Mutating a minibinder against the ferric uptake regulation protein

The target is the ferric uptake regulation protein from Betaproteobacteria.

Target sequence: MEPLVAKPNLAGHLRACGVTPTQQRLIISEVLFDKRQHLSAEQILRKVAHRDASVSRATVYNTLNLFVDKKLIKALIINKSKVFYDTNVSNHHHVYNVDTGELVDVCADHVVISALPPLPSGIELEGADVVIRVRQAPVA

Starting binder sequence: GLRFVARMLRYPKDDDEEPVYHEYSAGEDDDDYEANERAFDNFLKKVEKEKKKGGSVIVNFYIE

Predicted complex (target, then binder):
Amino acid sequence: MEPLVAKPNLAGHLRACGVTPTQQRLIISEVLFDKRQHLSAEQILRKVAHRDASVSRATVYNTLNLFVDKKLIKALIINKSKVFYDTNVSNHHHVYNVDTGELVDVCADHVVISALPPLPSGIELEGADVVIRVRQAPVA
Amino acid sequence: GLRFVARMLRYPKDDDEEPVYHEYSAGEDDDDYEANERAFDNFLKKVEKEKKKGGSVIVNFYIE
Repeated sequence: MEPLVAKPNLAGHLRACGVTPTQQRLIISEVLFDKRQHLSAEQILRKVAHRDASVSRATVYNTLNLFVDKKLIKALIINKSKVFYDTNVSNHHHVYNVDTGELVDVCADHVVISALPPLPSGIELEGADVVIRVRQAPVA
Repeated sequence: GLRFVARMLRYPKDDDEEPVYHEYSAGEDDDDYEANERAFDNFLKKVEKEKKKGGSVIVNFYIE
């Protein structure tokens, strides 16, 4: 299966979003853009360390934050202990299984929001990121 | 009922420190709007305090 962004094109991909393609940023990009995927922070740290053990945790986190800011990826904060980074930046939603820890994409067309909860003052809705939490059904 | 959720996560620069997490939520069935407004304002104040400490700060909003 071909990568989401082929290795020779990674530098161009970063530059198109206003990111200077340093060697460390390219290594992190290779992990992220291998395919359309959700990666946890731990998975990214592990995969980057496997490629180049000299890349620090701080460098990885700072690079991920830069990539989110420049809209190369999305961050999804599920809870205190679980953050995913999503290489699908299109408008879509997610199902999170609290028992398995798996995250699955849901097309925006498949979710209908009939009513919104009250929004705080000074906030306008630009779009909605919906997280549907599910669990394993009891075994009969 | 649906909830509006805001989550903040800051990864400290020191690898030995725990990540800092803050959350705000309000449900469509909540009826104390003033309490929700105060809670959201407090959440935003916590976010600004954490941004001043350095490190990576992520703030996201969700419907759940």

All structures and effects described here come from a structural model and are predictions that no experiment has checked.

The first mutant carries E37->N in the binder's helix, and it is predicted to bind the target about as well as the starting design, our parent. E37 hydrogen-bonds to both the side chain and the backbone of target S121. The shorter asparagine only grazes target P120 and S121. These bonds appear to be worth little, perhaps because water can replace them. The parent stays.

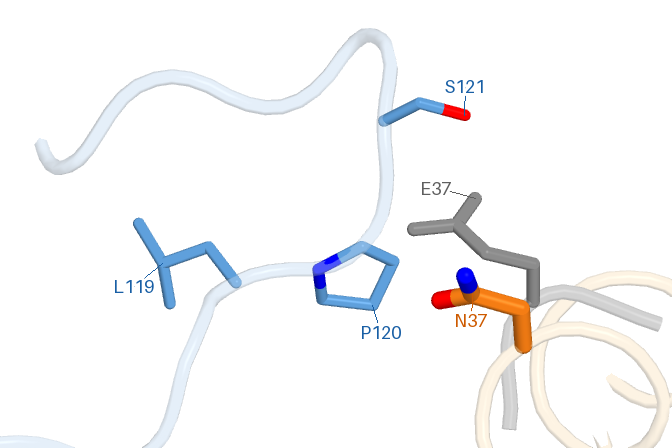
E37->N beside target L119, P120 and S121, with the old side chain in gray, the new one in orange and the target's residues in blue. Throughout, dashed lines are the polar contacts of just the one model drawn; a bond that most other predictions lack is treated as absent in the text.

The sequence containing F40->L, in the same helix, is expected to bind with unchanged tightness. F40 lies against target P120 and I123. Leucine keeps only P120, but binder L44 picks up I123, and binder Y62 reaches target D129. Binder F4, Y24 and E28 lose contacts with target P117 or P120, so gains and losses may cancel. We keep F40.

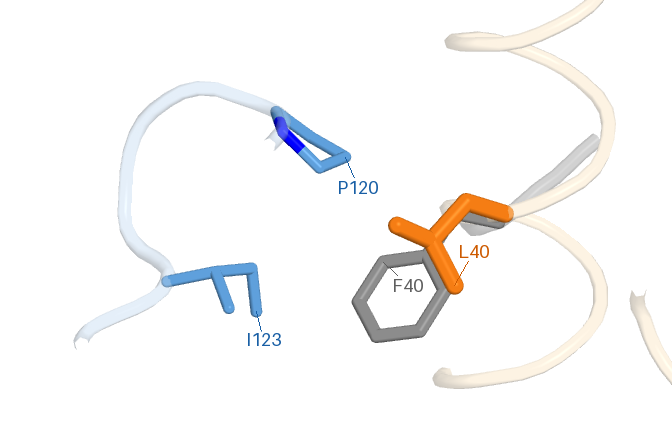
F40->L with target P120 and I123.

Predicted binding after F40->M remains comparable too. Like leucine, methionine holds on to target P120 and lets go of I123, and the same proline contacts are lost elsewhere. Position 40 seems to accept a sizeable hydrophobic side chain with or without a ring. The parent is unchanged.

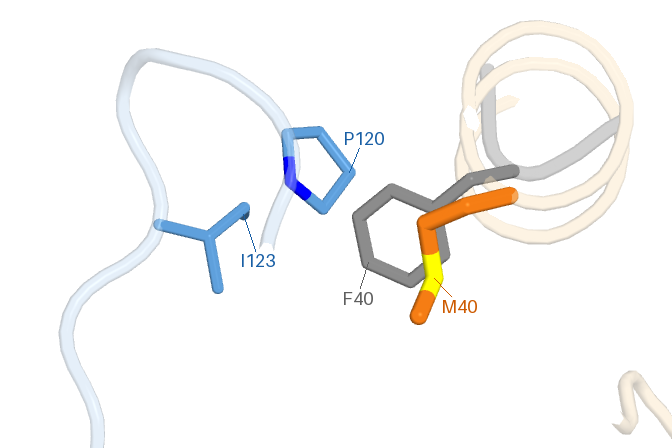
F40->M with target P120 and I123.

The variant with Y11->W and N60->S is predicted to bind the target better. In a binder loop, Y11 rests against target Y61, and the broader tryptophan covers V83 as well. In the third strand, N60 hydrogen-bonds to the backbone of target A75, whereas serine only brushes A75 and I77. Binder S56 also gains a bond to the backbone of target N62. Extra buried surface is a plausible cause, but we cannot divide the credit between the mutations. This mutant becomes the parent.

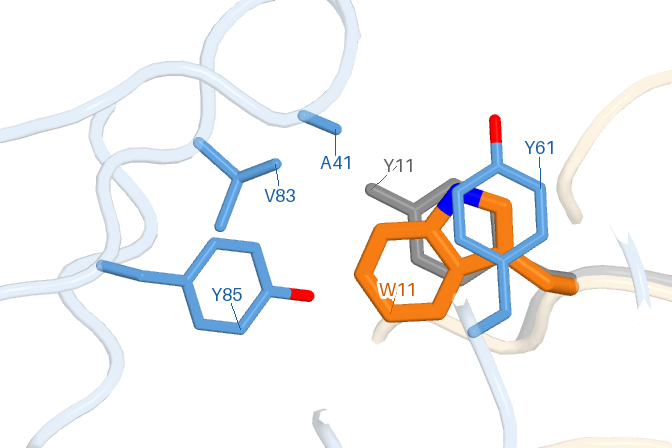
Y11->W with target A41, Y61, V83 and Y85.

With I63->L, the modelled binder holds the target about as tightly as the parent does. Position 63, in the third strand, forms backbone-to-backbone hydrogen bonds with target D129 and V131, as paired strands do in a sheet. Leucine preserves these and the contact with target P117, while exchanging L116 for V130. Binder W11 gains a bond to target Y85. One hydrophobic fit seems to replace another, and I63 stays.

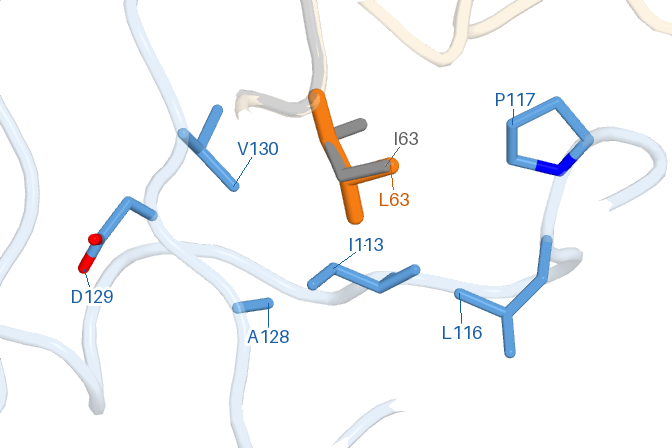
I63->L among target I113, L116, P117, A128, D129 and V130.

Predicted binding improves after E64->S, at the binder's C-terminus. Glutamate touches target V131 and forms a salt bridge with R133. Serine gives up the bridge and hydrogen-bonds to the backbone of V131. Elsewhere, binder S60 now bonds to the backbone of target A75 and I77, and binder W11 to target Y85, while a few peripheral contacts fade. An exposed salt bridge is often worth little, and the smaller residue may let the strand settle more closely. This is the new parent.

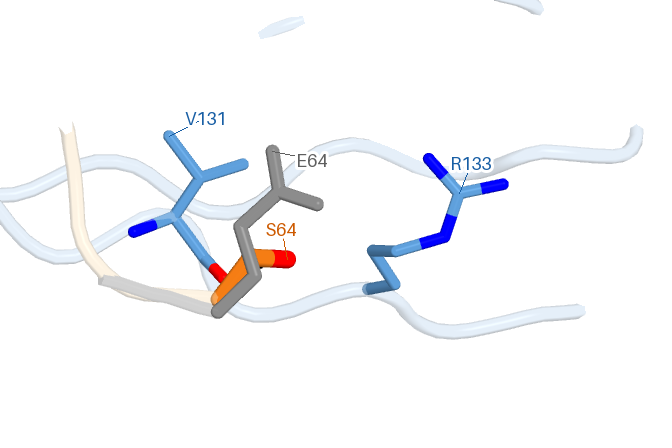
E64->S with target V131 and R133.

The variant combining R3->K and F40->P is expected to bind far worse. Either residue at binder position 3, in the first strand, only skims target P117. Proline at 40 retains target P120 but loses I123. Binder E37 also loses its bonds to target S121, and binder F4 its contact with L119. Proline has no amide hydrogen to donate and disrupts helices, making it the likelier cause, although R3->K is not tested separately. Neither is kept.

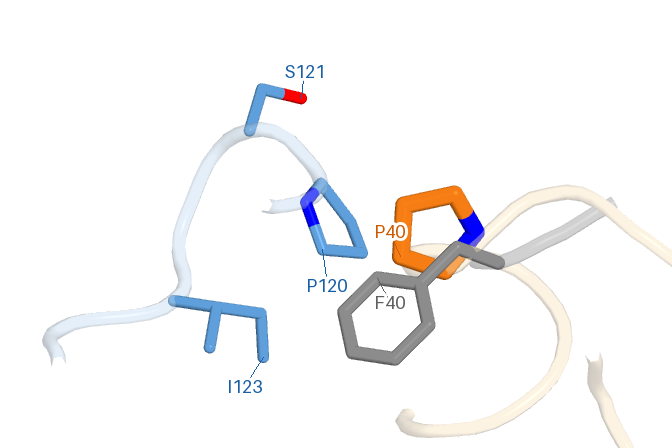
F40->P with target P120, S121 and I123.

The sequence containing S56->G and V57->I is predicted to bind more loosely. Binder S56, in the loop before the third strand, lies against target Y61 and N65 and hydrogen-bonds to Y61 and N62. Glycine keeps just a bond from its backbone to N62. Binder I57 adds a backbone bond to target N65, which valine scarcely reaches, but binder W11 loses target A41 and Y85. Removing the serine hydroxyl may loosen this region, though either mutation could contribute. The parent stands.

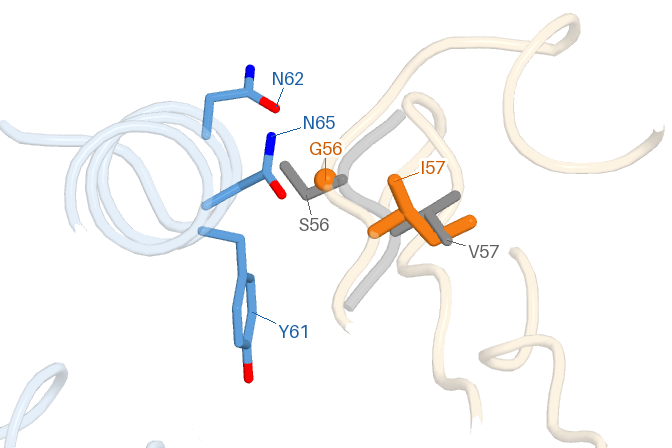
S56->G and V57->I with target Y61, N62 and N65.

Modelled binding deteriorates sharply after F4->H. From the binder's first strand, F4 nestles against target P117, L119 and P120, a nonpolar stretch well suited to a phenyl ring. Histidine is smaller and has ring nitrogens that need polar partners, which probably makes it a poor fit. The model cannot place this mutant reliably, so there are no new contacts to compare. F4 stays.

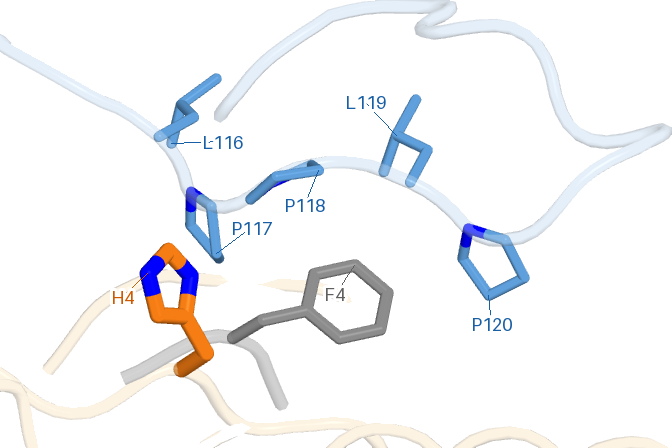
F4->H with target L116, P117, P118, L119 and P120.

The variant with W11->Y and S60->N, which restores both starting residues, is predicted to bind far worse. In the parent, W11 spans target A41, Y61 and V83 and bonds to Y85, while S60 bonds to the backbone of A75 and I77. The mutant has no dependable position on the target. This supports the value of W11 and S60 as a pair, without saying which matters more. We retain both.

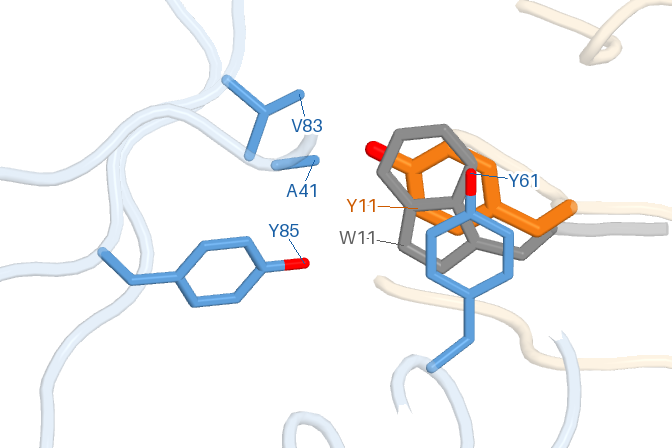
W11->Y with target A41, Y61, V83 and Y85.

With D15->F in a binder loop, the expected binding is looser. Aspartate forms a salt bridge with target R57. Phenylalanine spreads over target R57, A58 and Y61 but cannot pair with the charge. Meanwhile binder W11 loses target A41 and Y85, and binder Y21 loses I77. The lost bridge, or a ring crowding the site beside W11, may outweigh the added surface. D15 remains.

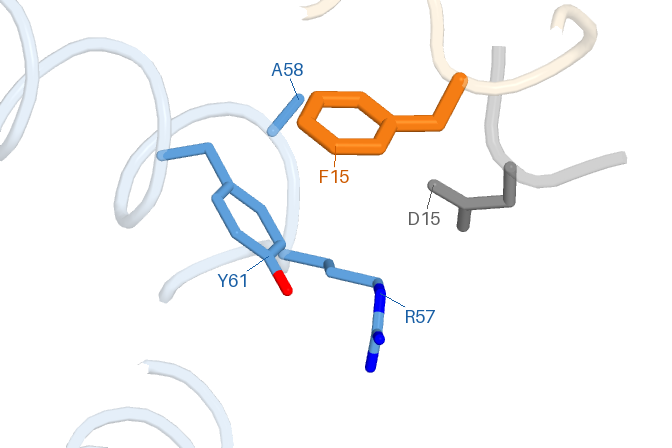
D15->F with target R57, A58 and Y61.

Predicted binding falls steeply after L9->Y and S56->T together. Binder L9, in the first strand, makes only glancing contact with target I77, K80 and V83, whereas S56 is closely engaged with Y61, N62 and N65. Tyrosine adds bulk, and threonine adds a methyl group beside the hydroxyl. Either could cause crowding, but the mutant's placement is too uncertain to show it. Both are dropped.

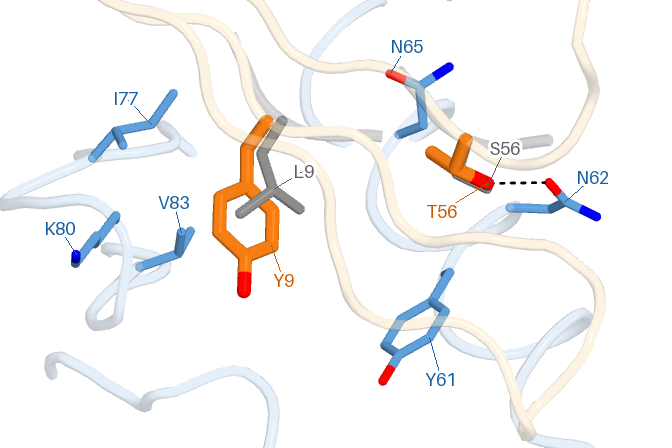
S56->T and L9->Y with target Y61, N62, N65, I77, K80 and V83.

The variant pairing L9->Y with F40->M is also predicted to bind far worse, again without a trustworthy bound structure. Since F40->M alone is tolerated in the starting design, suspicion falls on the tyrosine. Leucine's light contact with target I77, K80 and V83 need not mean there is room for a ring, and L9 may also support the binder's own fold. The parent is unchanged.

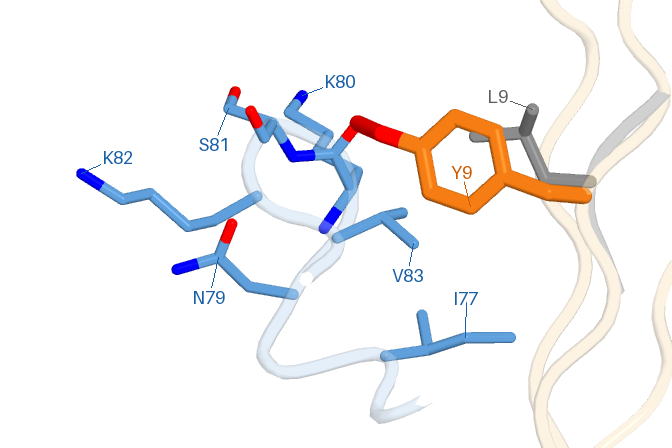
L9->Y near target I77, N79, K80 and V83.

The sequence containing S56->N and S60->Y is expected to bind much more loosely. Both binder serines sit close to the target's main chain, S56 at Y61 and N62, and S60 at A75 and I77. Larger residues, especially tyrosine, might hold the two proteins apart. The model settles on no clear arrangement, however, and neither mutation is isolated. The serines stay.

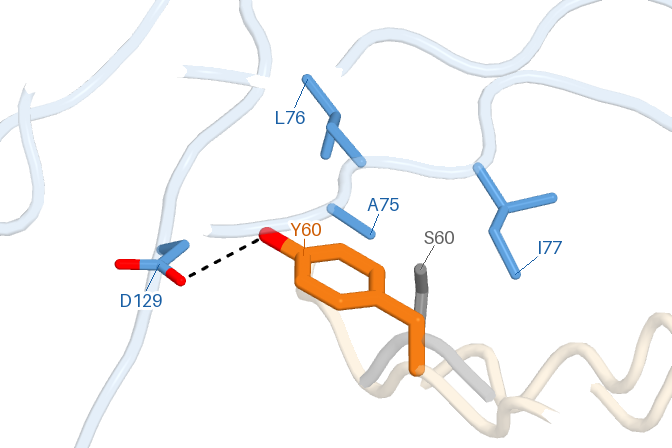
S60->Y with target A75, L76, I77 and D129.

Modelled binding drops severely after R3->L and R7->L, both in the first strand. Binder R3 hardly meets target P117, but R7 lies along target I77 and I78 and hydrogen-bonds to their backbone. Leucine would remove the like-charge approach of R7 to target R133, yet its side chain cannot supply those bonds. That makes position 7 the stronger suspect, although there is no reliable complex to inspect. We keep both arginines.

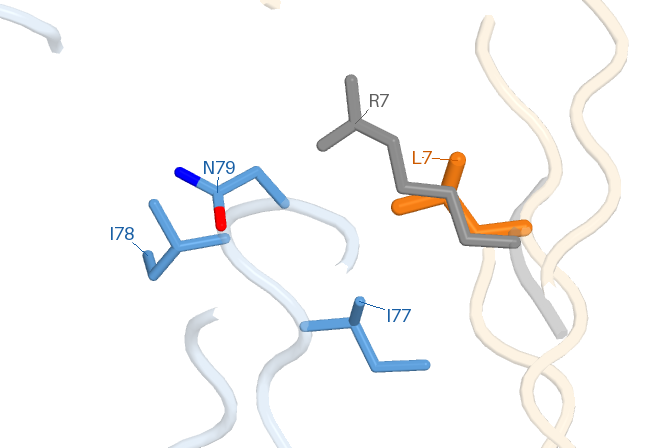
R7->L with target I77, I78 and N79.

The variant with A26->V and I63->L is predicted to bind the target better. In the binder's second strand, A26 just grazes target P117, while the larger valine sits against P118. L63 adds target V130 and preserves the P117 contact and the strand pairing. I63->L alone makes little difference in an earlier parent, which hints at a role for valine, but that parent still has E64 and A26->V is never tested alone. Both mutations pass into the new parent.

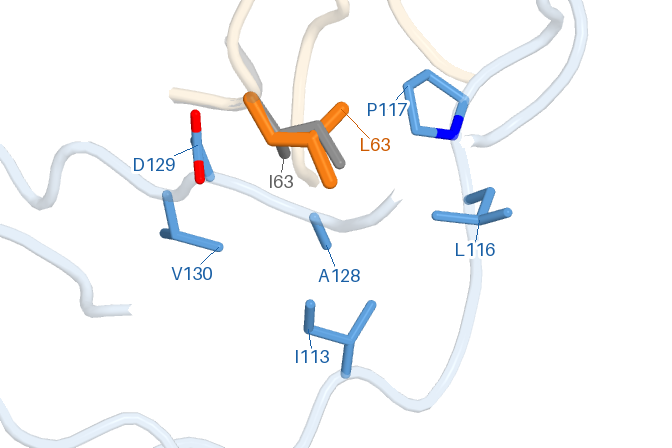
I63->L with target I113, L116, P117, A128, D129 and V130.

The sequence containing H22->Y is expected to bind with much the same tightness. Neither side chain at this second-strand position makes a lasting contact with the target, so the swap has little opportunity to affect the interface. H22 stays.

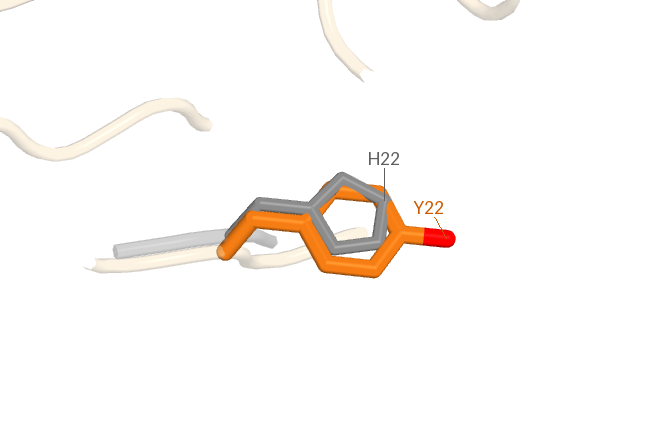
H22->Y, with no target residue near enough to be drawn.

Predicted binding remains comparable after Y24->F and E48->K. Either ring at binder position 24, in the second strand, rests on target P120, suggesting that the hydroxyl is dispensable. Position 48, in the helix, stays clear of the target with either charge. Binder F4 gains target I123 and binder L63 gains I113, without evident benefit. The parent is retained.

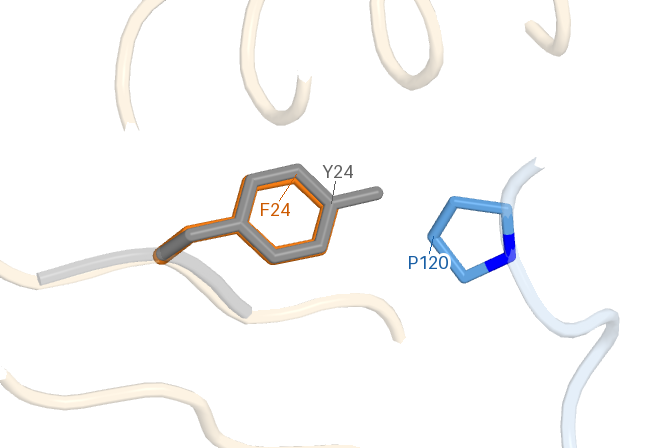
Y24->F with target P120.

The best design overall therefore carries Y11->W, A26->V, N60->S, I63->L and E64->S. It is predicted to bind far better than the starting design, and its interface is modelled with confidence.

Final binder sequence: GLRFVARMLRWPKDDDEEPVYHEYSVGEDDDDYEANERAFDNFLKKVEKEKKKGGSVIVSFYLS

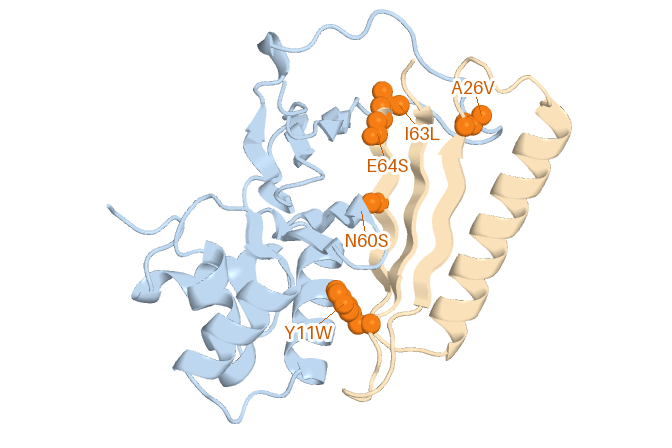
The whole final complex, with the target in pale blue, the binder in pale orange and the side chains that differ from the start as orange spheres.

The predictions favor a binder whose third strand runs between target A75 to I77 and D129 to V131, bonding to the backbone on both sides. Serine suits binder positions 60 and 64, Y62 lies across both target strands, and leucine or isoleucine fits at 63.

Against target P117 to I123, the predictions favor nonpolar cover: phenylalanine at binder position 4, valine at 26 together with L63, an aromatic ring at 24, and phenylalanine, leucine or methionine at 40. Around target Y61, they favor tryptophan at 11 together with S60, serine at 56, and aspartate at 15 facing target R57. Arginine at 7, bonded to the backbone of target I78, also seems worth keeping.

Histidine at binder position 4 and phenylalanine at 15 are disfavored on their own. Proline at 40, tyrosine at 9 or 60, leucine at 7 and replacements for S56 are best avoided too, though that evidence comes from double mutants. Polar contacts need judging individually: predicted binding suffers when D15 is replaced, holds when the bonds from E37 are lost, and improves when E64 gives way to serine.